The starting design is a 126-residue nanobody set against a chemosensory protein from noctuid moths (Noctuidae).

Target: MKVLVLLLAAVVTAQYEEDTYGTDHDDLDIAAVVEDKDQFNSFVDCFIDEAPCDDVAETFKSVIPEAVLEACAKCTPAQKHIVRVFNESFKKKMPEKFQKFKNKYDPEGKYFDNFEAAVAAF

Starting binder: QVQLVESGGGPVEAGGSLRLSCAASGRTLSVGPMAWFRQAPGKEREFLSVLLLAFNRTSIADSVKGRFTMSRDPAKITVYLQMNGLKPEDTAVYYCAAGPRIASKFPESEDDYDDWGQGTQVTVSS

Residues are numbered sequentially along each chain, without an antibody scheme. Structures and binding changes all come from computational prediction, not from experiments.

In CDR1, Arg27 forms a salt bridge with target Asp38, and Val31 rests against a neighboring helix. In CDR2, Ala54, Phe55 and Arg57 meet the target's acidic loop from Asp24 to Asp29. In CDR3, Ile102 lies against target Gln39, Phe43 and Val56. Each variant is built on the best design so far, which I call the baseline.

We begin with Thr28Asp in CDR1, where the threonine only grazes target Asp36. Once it is made, the binder is predicted to grip far more loosely. No reliable pose emerges, plausibly because the new carboxylate is repelled by target Glu35 and Asp36.

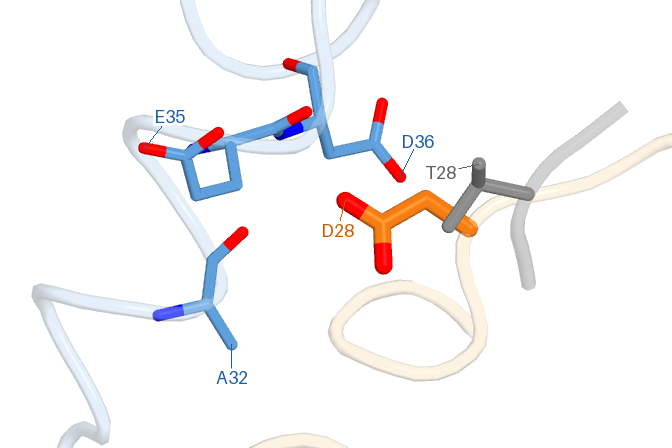
Thr28Asp overlaid on the baseline pose near target Glu35 and Asp36, with the old side chain gray, the new one orange and target residues blue. Each close-up shows one of several predicted models, with close polar atoms joined by dashes; a bond that most other predictions lack is treated as absent in the text.

Next, Ser30Arg in CDR1 comes with Ala103Ser in CDR3. Ser30 brushes target Ala32 and Asp36, while Ala103 has no steady contact. According to the model, the pair increases binding, so both enter the baseline. Arg30 lies against target Glu35 and Asp36, and Ser103 just reaches Asp55 and Val56. Arginine suits an acidic surface, but the credit cannot be divided.

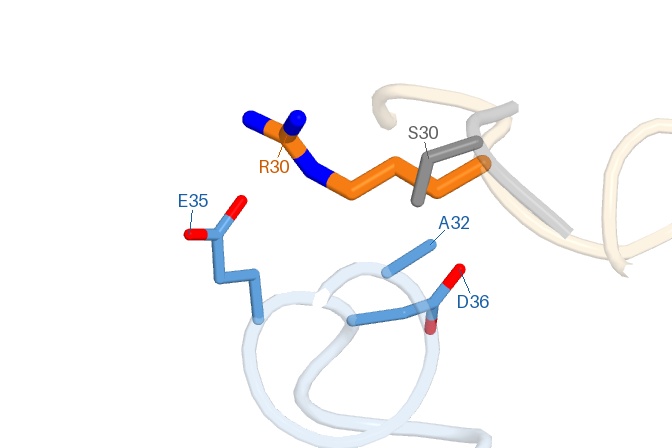
Ser30Arg beside target Ala32, Glu35 and Asp36.

Arg101Lys changes a CDR3 residue with no stable target contact. If it is applied, predicted binding stays about flat, and the baseline stands. Lys101 skims target Gln39, and binder Val31 gains a backbone hydrogen bond to Asp36. Swapping like charges at the periphery probably changes little.

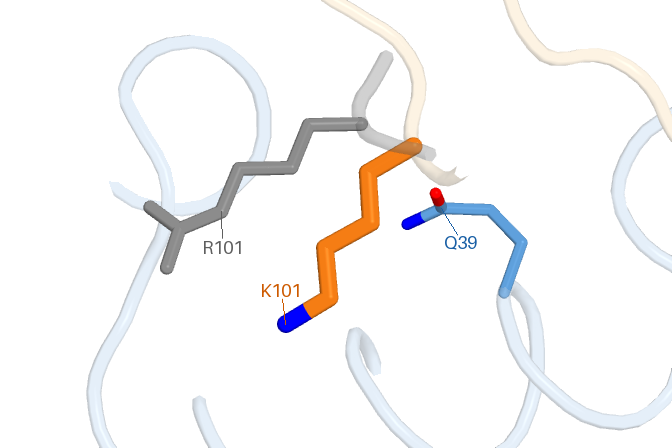
Arg101Lys near target Gln39.

Arg57Tyr replaces the CDR2 arginine that forms a salt bridge with target Asp27 and a hydrogen bond to the backbone of Asp24. Following this replacement, the binder is expected to bind much more weakly. The model cannot place it confidently, likely because neutral tyrosine cannot reproduce that charged anchor.

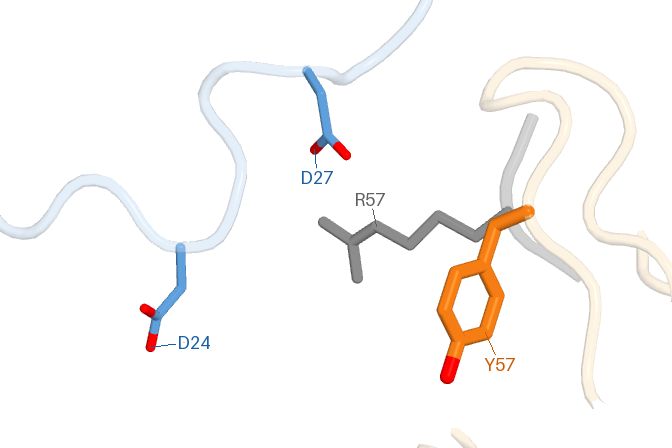
Arg57Tyr overlaid on the baseline pose by target Asp24 and Asp27.

Val31Ile and Ala54Ser arrive together. Val31 nestles among target Ala32, Val33, Asp36 and Gln39, and Ala54 makes a backbone-to-backbone hydrogen bond with Asp29. Here, computed binding suffers badly, and no dependable pose remains. Both side chains grow slightly, so crowding is possible, but either could be responsible.

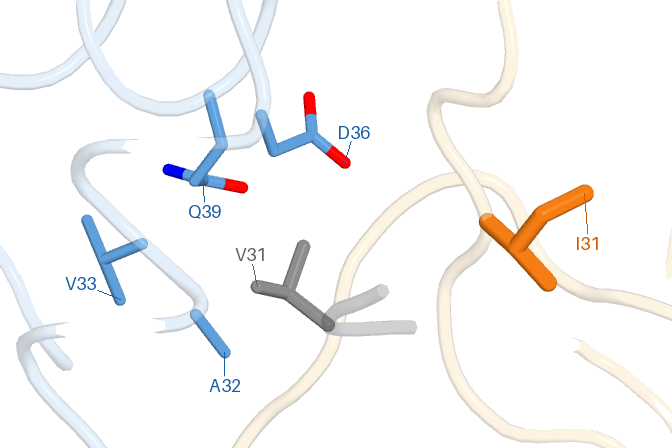
Val31Ile overlaid on the baseline pose among target Ala32, Val33, Asp36 and Gln39.

Ile102Tyr puts an aromatic ring where isoleucine contacts target Gln39, Phe43 and Val56. Applied to the baseline, it strongly disfavors predicted binding. The pose becomes uncertain, which suggests that tyrosine is too bulky for this largely nonpolar spot.

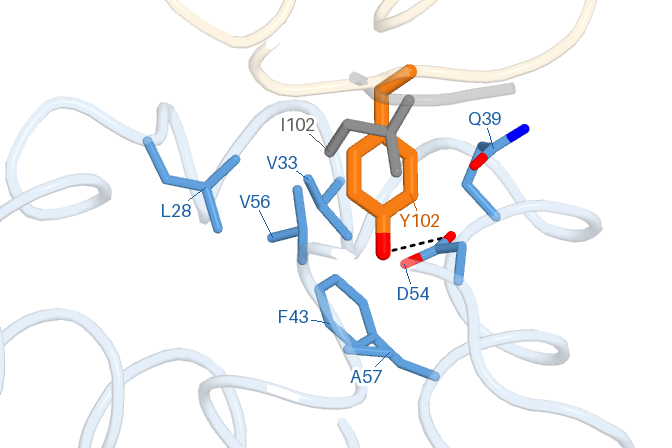
Ile102Tyr with surrounding target residues, including Gln39, Phe43 and Val56.

Ile102Val shortens the same side chain by one carbon. With this change, the modelled grip is about as tight as before, and isoleucine stays. Val102 loses target Phe43 but keeps Gln39 and Val56, with a backbone hydrogen bond to Gln39. A smaller branched hydrocarbon apparently covers enough of the patch.

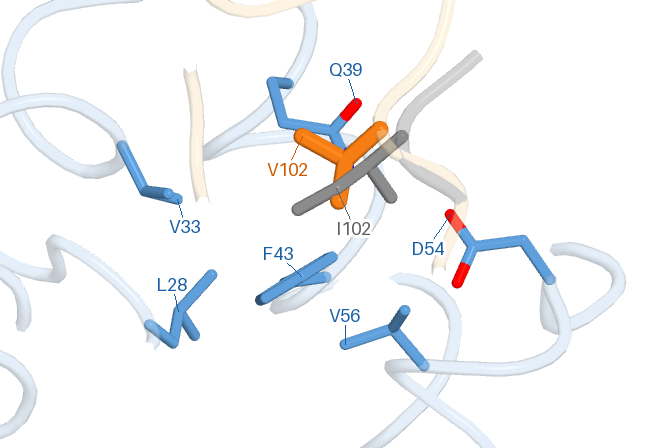
Ile102Val near target Gln39, Phe43 and Val56.

Val31His alters only the valine seated against target Ala32, Val33, Asp36 and Gln39. The model indicates a large decrease in binding and offers no trustworthy pose. A larger, polar ring probably fits poorly where valine sits close against the helix.

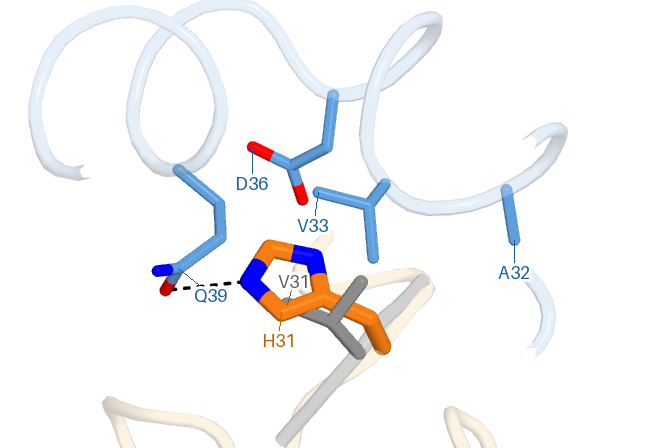
Val31His among target Ala32, Val33, Asp36 and Gln39.

Arg27Ser is paired with Ala54Asn, changing the binder's partners for target Asp38 and Asp29, respectively. If both are applied, predicted binding goes down. The binder adopts a different pose, in which Ser27 has no steady contact and Asn54 hydrogen bonds to the backbone of target Gly22 and to Ser62. Either the lost salt bridge or the larger residue at 54 could drive the shift.

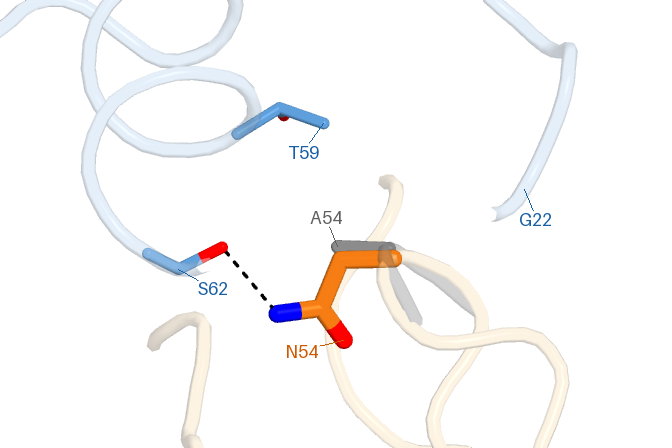
Ala54Asn near target Gly22, Thr59 and Ser62, with the baseline binder overlaid on the variant's pose.

Arg30Gly removes the side chain lying against target Glu35 and Asp36. Afterward, the binder is predicted to bind about as strongly as before, so the baseline keeps arginine. Gly30 only grazes Asp36, while binder Ser104 gains a backbone hydrogen bond to target Asp55. The arginine seems dispensable here, a caution against crediting it alone for the earlier gain.

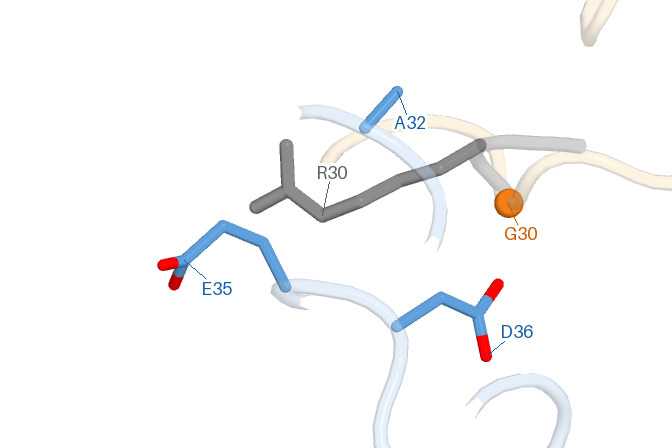
Arg30Gly beside target Ala32, Glu35 and Asp36.

Arg30Asn changes that arginine again, alongside Ser103Asn, whose serine lightly touches target Asp55 and Val56. For this pair, modelled binding suffers. Asn30 makes glancing contact with Ala32, Glu35 and Asp36, and Asn103 with Val56 alone. Since glycine is tolerated at 30, lost charge is an incomplete explanation, and neither asparagine is tested separately.

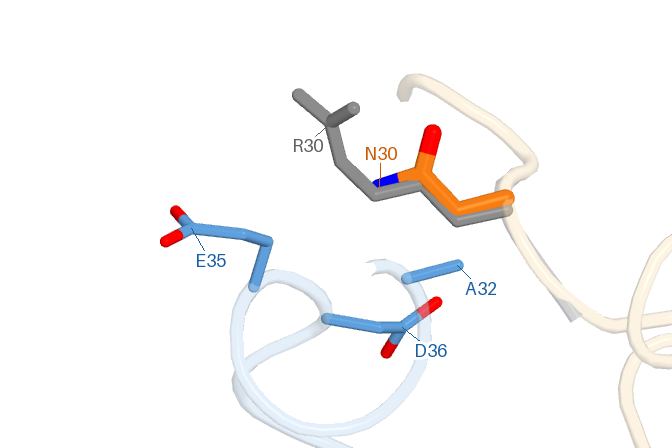
Arg30Asn beside target Ala32, Glu35 and Asp36.

Gly99Asn adds a side chain at a CDR3 position with no steady target contact. Applied to the baseline, it favors predicted binding and is carried forward. Asn99 has no steady contact either, but binder Arg30 gains a salt bridge, and Val31 a backbone hydrogen bond, to target Asp36. The effect looks indirect, perhaps because replacing flexible glycine steadies the loops.

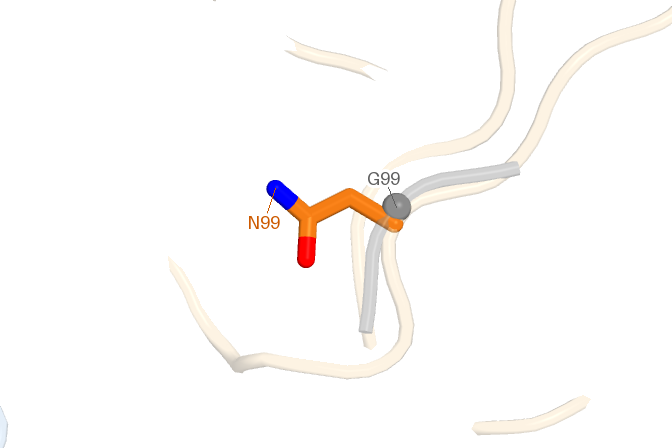
Gly99Asn, with no target residue close enough to be drawn.

Ile102Ser puts a small polar residue in place of the isoleucine against target Gln39, Phe43 and Val56. Once it is made, the expected grip is far looser. Ser102 keeps the backbone hydrogen bond to Gln39 and adds another, but the nonpolar contacts vanish, as do the newly gained bonds from CDR1 to Asp36. An extra hydrogen bond apparently cannot replace hydrophobic packing here.

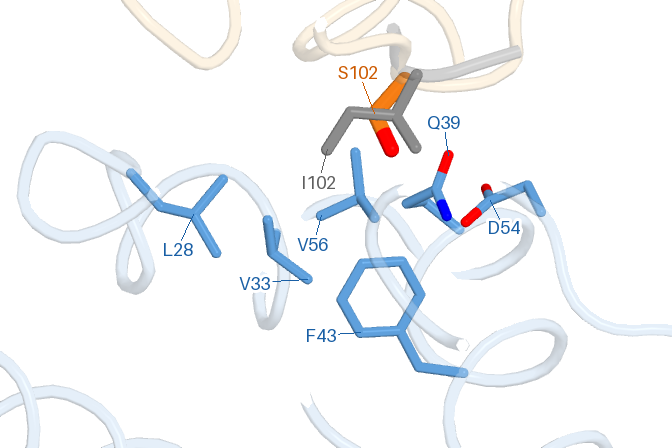
Ile102Ser near target Gln39, Phe43 and Val56.

Phe55Tyr adds a hydroxyl to the CDR2 ring that contacts target His25, Asp27, Leu28 and Val56. According to the prediction, this increases binding, and it joins the baseline. Tyr55 still rests on His25, Asp27 and Leu28, no longer reaches Val56, and hydrogen bonds to His25. CDR1 trades its bonds to Asp36 for packing against Glu35 and Val33. The likely benefit is a polar link added while most of the ring's contacts survive.

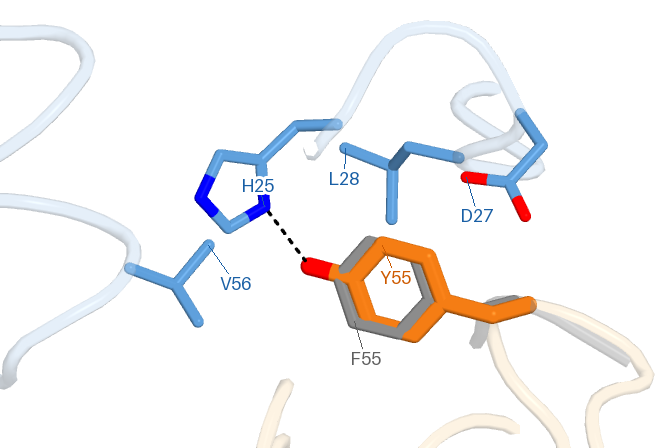
Phe55Tyr among target His25, Asp27, Leu28 and Val56.

Arg30Glu reverses the charge of the residue against target Glu35 and Asp36. If it is applied, computed binding goes down. Glu30 only brushes Ala32 and Asp36. Given the glycine result, repulsion by the target's acids is a likelier cause than the missing arginine.

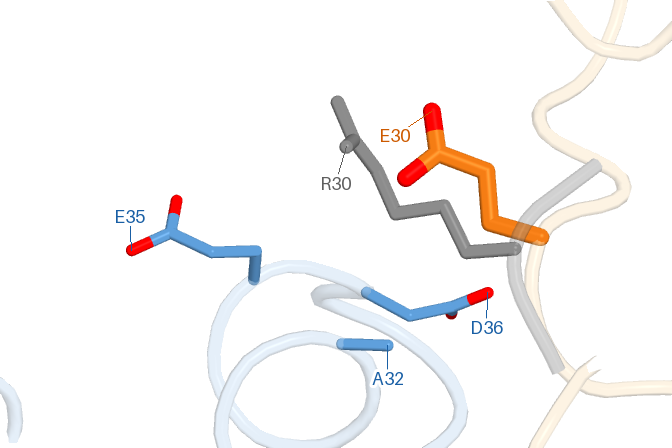
Arg30Glu beside target Ala32, Glu35 and Asp36.

Ala54Tyr is combined with Ser103His. Ala54 holds the backbone bond to target Asp29, and Ser103 now just touches Val56. Following these replacements, the binder is predicted to bind much more weakly. Tyr54 keeps the backbone bond, presses on Ala32, Val33 and Asp36, and hydrogen bonds to Asp36, while His103 merely skims Val56. Binder Thr28 and Arg30 move against target Asp38, Arg30 leaves Glu35 and Asp36, and Val31 loses Ala32. The tyrosine may be displacing CDR1, although histidine could contribute.

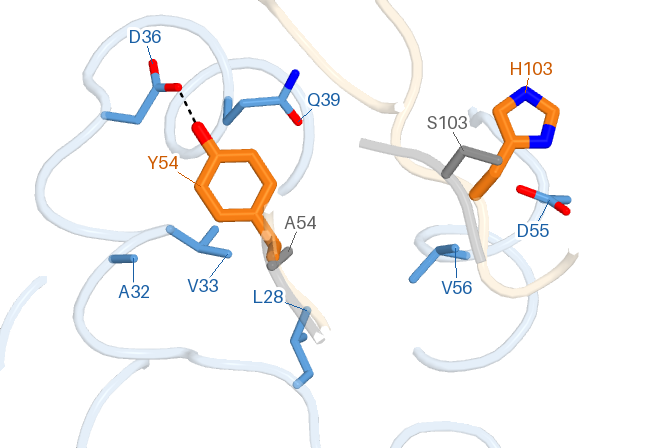
Ala54Tyr and Ser103His, with nearby target residues including Ala32, Val33, Asp36 and Val56.

The best design overall carries Ser30Arg, Phe55Tyr, Gly99Asn and Ala103Ser. It is predicted to bind far better than the start, with a confidently modelled interface.

Final binder: QVQLVESGGGPVEAGGSLRLSCAASGRTLRVGPMAWFRQAPGKEREFLSVLLLAYNRTSIADSVKGRFTMSRDPAKITVYLQMNGLKPEDTAVYYCAANPRISSKFPESEDDYDDWGQGTQVTVSS

In this complex, framework Lys76 forms a salt bridge with target Asp29, and the original Arg27 bridge no longer appears.

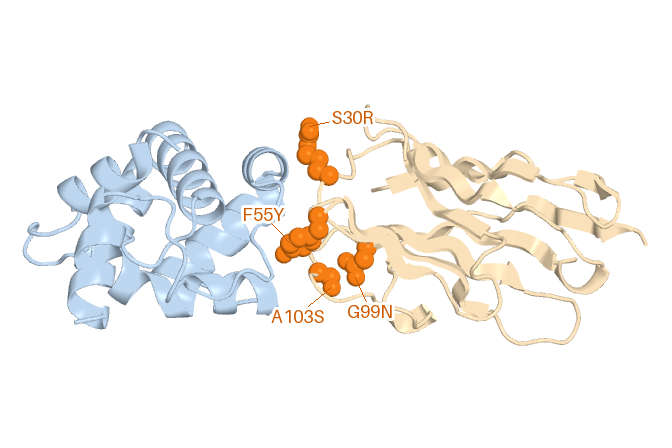
The final complex, with the target pale blue, the binder pale orange and side chains that differ from the start as orange spheres.

For this target, the predictions favor a binder that combines charge pairing with closely fitted packing. Keep Arg57 on target Asp24 and Asp27, and tyrosine at 55, whose ring and hydroxyl both engage the His25 loop. Use compact valine at 31 and a branched hydrophobic residue, isoleucine or valine, at 102. Alanine is the safest choice at 54, though its alternatives appear only in pairs. Asn99 seems to help indirectly, and position 30 accepts arginine or glycine. Avoid acidic residues at 28 and 30, histidine at 31, and bulky aromatic or small polar residues at 102.